# Minibinder variants against a DUF2063 domain-containing protein

The target is a DUF2063 domain-containing protein from Oceanospirillales.

Target sequence: MMNTEMLQQLIQKSVAQEQETGQLHQLLQQRLETVERIVQLPEVEALECLYEFVMRYIQQVPQMLEDLHQGAIEAGLLNYVSPILEVVEGFFMAPPEELNEESGLAALMDEAFLAHRLFEEVNDTYIMRVGQPMIPFDMTMSNVIIHSLIGEPFANELEQVVMLAAKGIFGEEKAYEENDKFLAFMDKKENDNLIQIAQRWPCMSTQMGLVGHLQFA

Starting binder sequence: SAEEERQRELRLALSQRQALQEAREQYQEKVDIYADDEVRQRYRNRRDDVQEKIDDVEAEIAEIRRR

Here is the predicted structure of the unmutated complex.
């Protein structure tokens, strides 16, 4: 079981640190033009809007860990999802050397990016089999925005970490087609005739008024 | 009854199609935004895989409706 209470205490500590140093605010100020190429920021208080977006992105991780853990139990996927949860916990509690050069909220932003991306990878494989996401949340634009805030040399290194972790831990056939618990879950789901009317899944960037420039209506 | 079962199957397939269509749109958004060719090609492949699943589900829907 993931200990989200320690994660929330780490977040609170990092918020207090930011009030003294302003490190994340300075980073976001430097990246405003880069982000504005991807999304339209509000004309007034663009920096604070972006800061609040990053804060919510970080703060979602504890709840998403709990949601993924519960969804994995229900679908009989725990043996395959639990190692992913442990990797995410490890990023926050004992970050790799690549992440140790940052502190405070900037470090948490990078670690939250790794977490959100791993969650997205699990969701992608689940949707292909179940026809519904395990976490009904559209992470696409939020992950793109954070990628641009981190910056392409380092953000691409983090992306490689995500892909190696997902590939090395998550054997899709063993988790799904060769998993009797998952197959039983699918049989029960068909028999229960549970219908979820699929609408556009909630998207944090849209909920905060961050509208993409090139993509959609 | 057989008709109730058929309607249950149809509702599930329609829900699956809609979720897969959302996933396809998300992959297309990633193809449109990322600059790195390797990342773009990864999401094109995923988009195409999801489209194949959508085609399978649409065939199921058509078969269910013929019953």
């Amino acid at each position: 079981m993931m200990n989200t209470e320690m994660l929330q205490q780490l977040i609170q500590k990092s918020v207090a640190q930011e009030q003294e140093t302003g490190q994340l605010h300075q980073l976001l100020q430097q990246r405003l033009e880069t982000v504005e190429r991807i999304v339209q920021l509000p004309e007034v208080e663009a920096l604070e809007c972006l800061y609040e977006f990053v804060m919510r992105y970080i703060q979602q991780v504890p709840q998403m860990l709990e949601d993924l853990h519960q969804g994995a139990i229900e679908a009989g996927l725990l043996n395959y999802v639990s190692p992913i949860l442990e990797v995410v916990e490890g990023f926050f509690m004992a970050p790799p050397e690549e992440l140790n050069e940052e502190s405070g909220l900037a470090a948490l932003m990078d670690e939250a990016f790794l977490a959100h991306r791993l969650f997205e990878e699990v969701n992608d494989t689940y949707i292909m089999r179940v026809g519904q996401p395990m976490i009904p949340f559209d992470m696409t634009m939020s992950n793109v925005i954070i990628h641009s805030l981190i910056g392409e040399p380092f953000a691409n290194e983090l992306e490689q970490v995500v892909m190696l972790a997902a590939k090395g831990i998550f054997g899709e056939e063993k988790a799904y087609e060769e998993n009797d618990k998952f197959l039983a879950f699918m049989d029960k789901k068909e028999n229960d005739n549970l219908i979820q009317i699929a609408q556009r899944w909630p998207c944090m960037s849209t909920q905060m008024g961050l509208v993409g420039h090139l993509q959609f209506a | 009854s057989a008709e109730e079962e058929r309607q249950r199957e149809l509702r599930l397939a329609l829900s699956q199609r809609q979720a897969l269509q959302e996933a396809r749109e998300q992959y297309q958004e990633k193809v449109d935004i990322y600059a790195d060719d390797e990342v773009r090609q990864r999401y094109r492949n995923r988009r195409d895989d999801v489209q194949e699943k959508i085609d399978d589900v649409e065939a199921e829907i058509a078969e269910i409706r013929r019953r």

All structures and binding outcomes here are computed predictions, and none comes from an assay.

## Design 1

Do Y43Q and K53T together improve, impair or maintain the starting design's binding?

They likely impair it. On binder helix 2, Y43 hydrogen-bonds to target R117 and K53 rests against target M128. The variant cannot be placed reliably, and either shorter side chain could be responsible. The starting design remains the current lead.

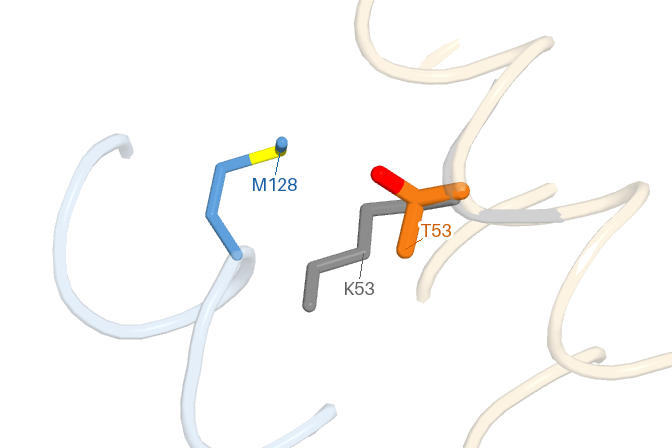
K53T overlaid on the earlier pose, with the old side chain gray, the new one orange and target M128 blue. In every panel, a dashed line is a polar contact in that particular model; some don't hold up in repeat predictions, and the text doesn't count them.

## Design 2

Does K53Y strengthen, weaken or preserve binding?

It weakens binding, by this prediction, and is dropped. No dependable pose emerges, but a rigid ring may fit against target M128 less well than lysine's flexible chain.

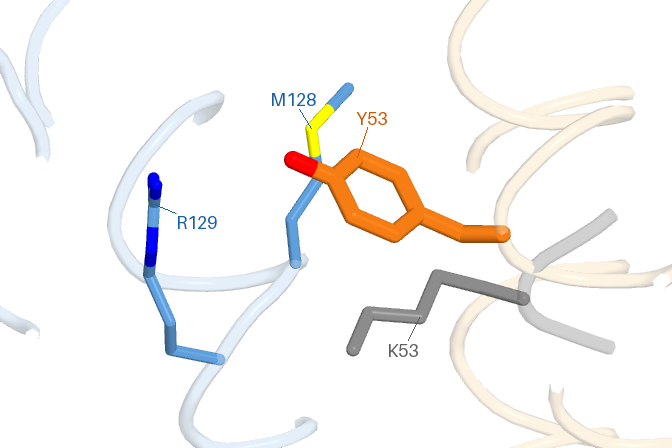
K53Y beside target M128 and R129.

## Design 3

Should Q26R with R46V be considered a gain-of-binding variant?

No, it is predicted to lose binding. In the current lead, Q26 on helix 1 touches target D138 and W201, while R46 on helix 2 forms salt bridges with target E121 and D124. Valine cannot pair with those acids, although the uncertain pose leaves either mutation suspect. Neither is kept.

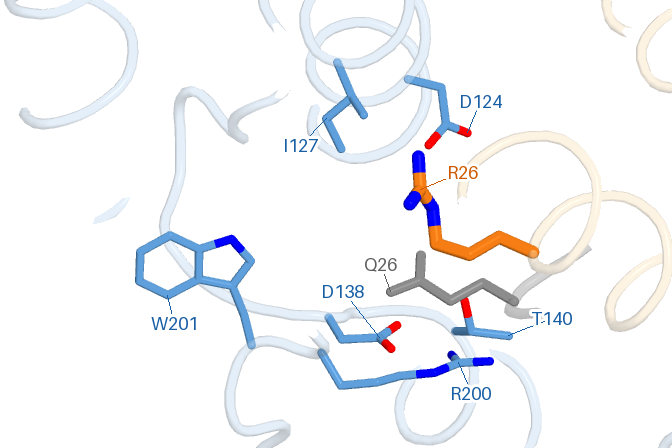
Q26R among target D124, I127, D138, T140, R200 and W201.

## Design 4

Would one expect E22Q to bind less well than the current lead?

No, comparable binding is expected, and the lead stands. This helix 1 residue loses its salt bridge to target R200 but still lies against R200 and W201. Although contacts also shift elsewhere, its charge appears dispensable.

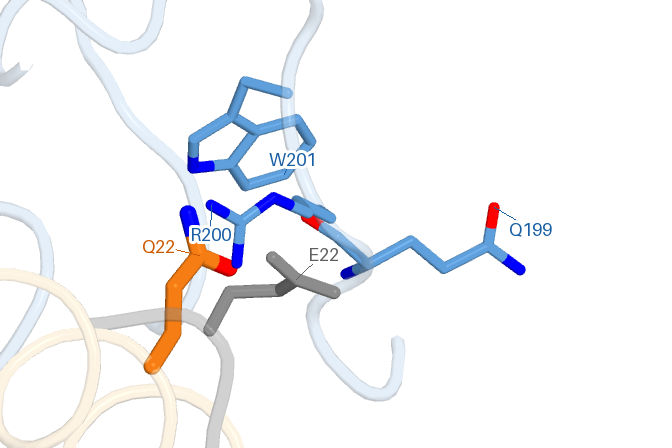
E22Q near target Q199, R200 and W201.

## Design 5

How does R8S with K53G fare against the current lead?

It fares worse in the prediction and is set aside. R8 on helix 1 normally meets target N193, and K53 meets target M128. The new arrangement is unclear. Glycine removes a side chain and may loosen helix 2, but R8S could also contribute.

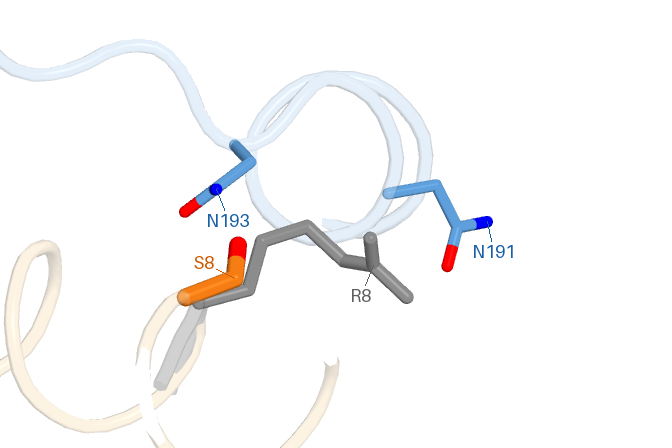
R8S overlaid on the earlier pose, near target N191 and N193.

## Design 6

Do Q16T and Y34T give the target a stronger partner?

No, a weaker one is predicted, so both are dropped. Q16 on helix 1 lies against target G131, and loop residue Y34 covers target V144 and H147. Threonine may be too short at either site, though there is no trustworthy pose to check.

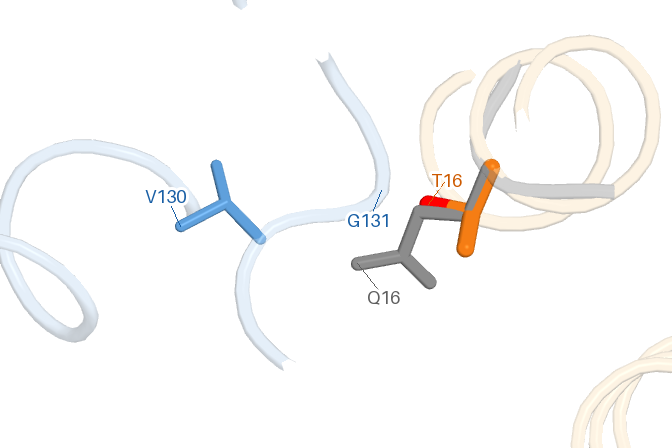
Q16T overlaid on the earlier pose, near target V130 and G131.

## Design 7

Do L20P and K53L improve, impair or maintain binding?

They likely impair it, and the current lead stays. L20 contacts target I127 and K53 contacts target M128, but their replacements cannot be located with confidence. Proline may disrupt helix 1, an effect inseparable here from losing the lysine.

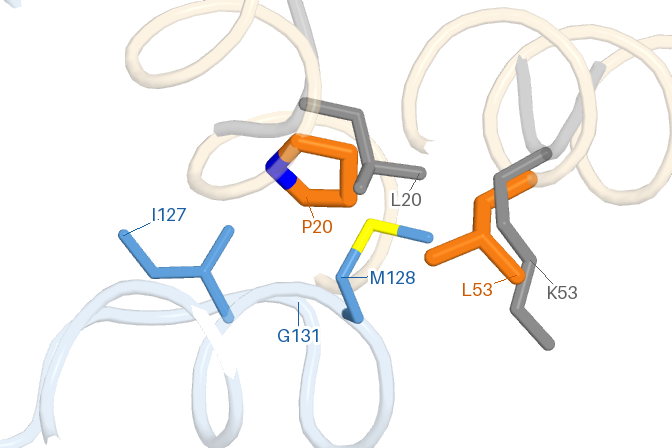
K53L and L20P overlaid on the earlier pose, with target I127, M128 and G131.

## Design 8

Does Q18N strengthen, weaken or preserve binding?

It preserves binding, by this estimate, and is not adopted. The shorter amide on helix 1 still touches target A198 but loses the hydrogen bond to its backbone. Binder E25 also loses its salt bridge to target R200, suggesting that neither interaction is essential.

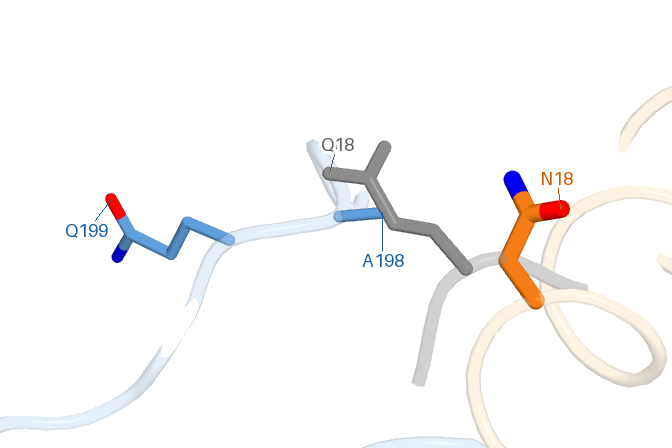
Q18N beside target A198 and Q199.

## Design 9

Should K53V count as a gain-of-binding mutation?

No, it loses predicted binding and is discarded. Lysine's contact with target M128 gives way to an unresolved pose. Valine is a poor helix former, but tyrosine also does worse alone, so lysine's reach, flexibility or charged tip probably matters.

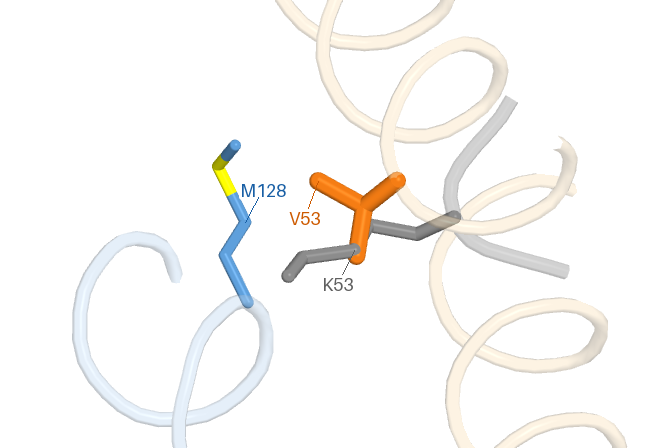
K53V beside target M128.

## Design 10

Would one anticipate weaker binding from R11L with E22Q?

No, comparable binding is predicted, leaving the current lead unchanged. On helix 1, leucine rests on target I195 as arginine does, suggesting that a hydrocarbon chain suffices. Q22 stays against target R200 and W201, losing the salt bridge but gaining a hydrogen bond to the W201 backbone.

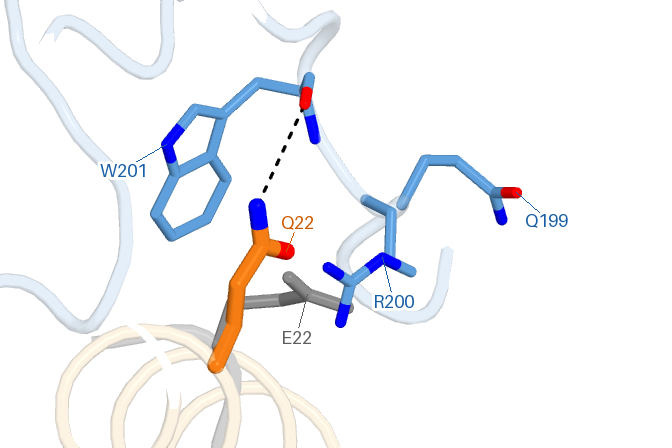
E22Q with target Q199, R200 and W201.

## Design 11

How does V39L fare compared with the current lead?

It fares far better in the prediction and becomes the current lead. V39 on helix 2 makes no consistent target contact, whereas leucine reaches target E159. Glutamate has a nonpolar stretch beneath its charged tip, and the longer leucine plausibly fills a gap beside it. Elsewhere, binder R46 replaces R42 as a like-charged neighbor of target R117, so charge relief is a less convincing explanation.

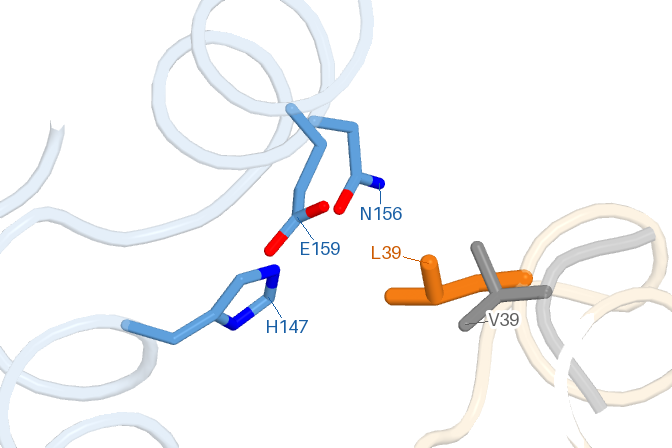
V39L near target H147, N156 and E159.

## Design 12

Do Q16I and L39H make a stronger partner than the current lead?

No, a far weaker one is predicted, and neither is kept. In the lead, Q16 touches target G131 and hydrogen-bonds to the backbone of target V130, while L39 meets target E159. Isoleucine's side chain cannot make that bond, and polar histidine may fit less well than leucine. The variant has no reliable pose, and either mutation could explain the loss.

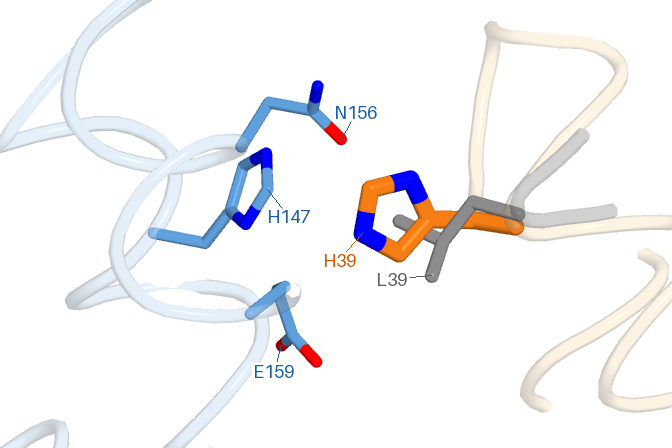
L39H near target H147, N156 and E159.

## Design 13

Do L12M and E29I improve, impair or maintain binding?

They likely improve it, and both helix 1 mutations join the current lead. E29 only grazes target T140 and M141, whereas isoleucine settles against T140, whose methyl group suits a nonpolar neighbor. M12 gives up leucine's contacts with target E190 and I195 and just brushes target D187. These contacts point toward E29I, but neither mutation is tested alone.

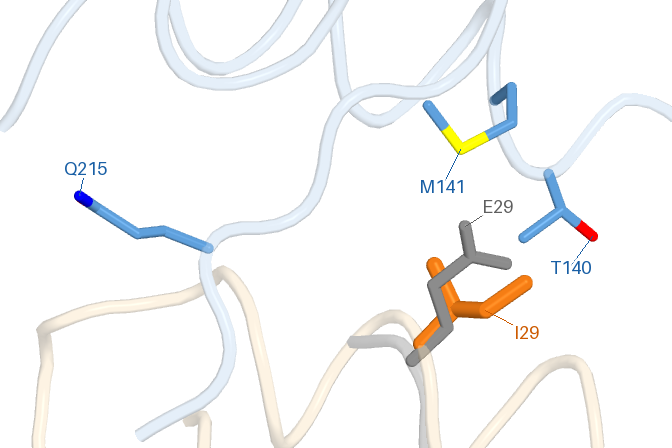
E29I with target T140, M141 and Q215.

## Design 14

Do L20F and A23L strengthen, weaken or preserve binding?

They strengthen it, by this prediction, and both are carried forward. On helix 1, L20 now scarcely reaches target I127, while phenylalanine lies against I127 and G131. Replacing A23 with leucine extends its contact from target I127 to D124 and M128 as well. Together the larger side chains probably bury more nonpolar surface, outweighing losses that include the salt bridge from binder R46 to target D124.

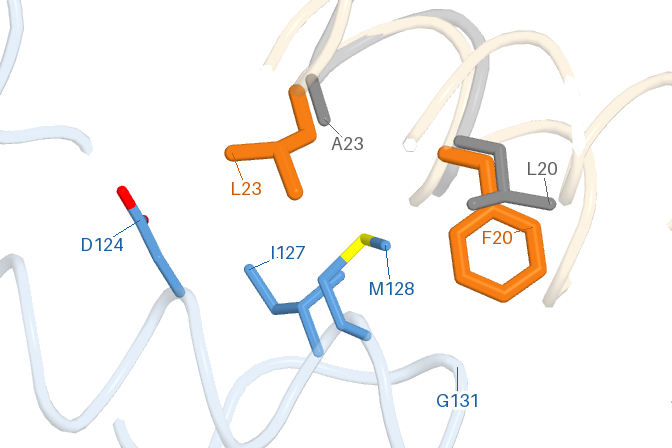
A23L and L20F with target D124, I127, M128 and G131.

## Design 15

Should Y34H be considered a gain-of-binding mutation?

No, its predicted effect is neutral, and tyrosine stays. In the binder's loop, histidine keeps the contact with target H147 but loses target V144. A smaller aromatic ring seems sufficient.

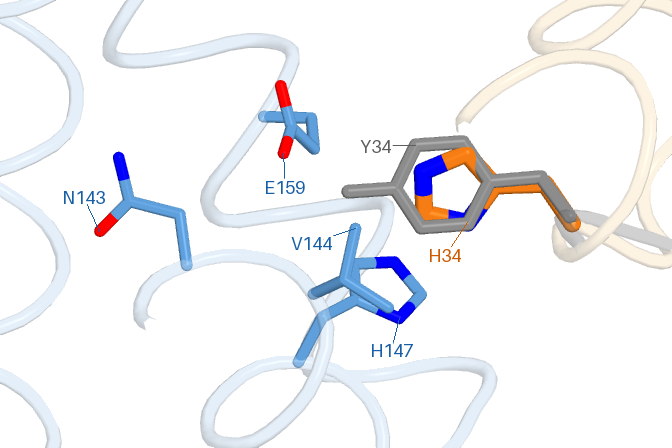
Y34H among target N143, V144, H147 and E159.

## Design 16

Would one expect A35P with R46K to bind less well than the current lead?

No, similar binding is expected, so the lead stands. Loop residue A35 only skims target E152, and proline makes fuller contact. K46 retains arginine's salt bridge to target E121, suggesting that either positive side chain can serve.

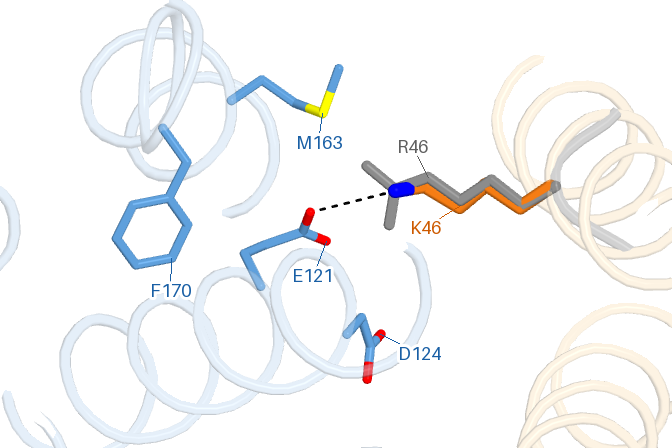
R46K with target E121, D124, M163 and F170.

## What this target wants from a binder

The best overall is design 14, which carries L12M, L20F, A23L, E29I and V39L and is predicted to bind far better than the start.

Final binder sequence: SAEEERQRELRMALSQRQAFQELREQYQIKVDIYADDELRQRYRNRRDDVQEKIDDVEAEIAEIRRR

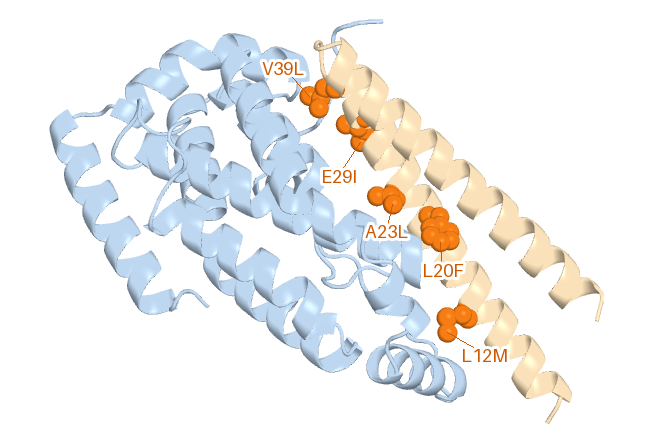
The final complex, with the target pale blue, the binder pale orange and side chains that differ from the start as orange spheres.

The predictions favor nonpolar side chains long enough to reach the target's helices. The clearest case is binder L39 against target E159. Binder F20 and L23, around target I127, are supported as a pair. So are I29 on target T140 and M12, which meets target E190 and I195 in the final model.

They also favor keeping binder K53, which in that model lies against target M128 and hydrogen-bonds to its backbone. Every design replacing it does worse. An aromatic ring at binder position 34 suits target H147, and a positive residue at 46 suits target E121. Binder Q16, Q26 and Y43 are prudent to keep, although they change only alongside other mutations.

Binder positions 11, 18 and 22 tolerate the substitutions tried. The predictions disfavor designs containing proline at 20, threonine at 34, histidine at 39 or valine at 46, though each of these warnings rests on a double mutation.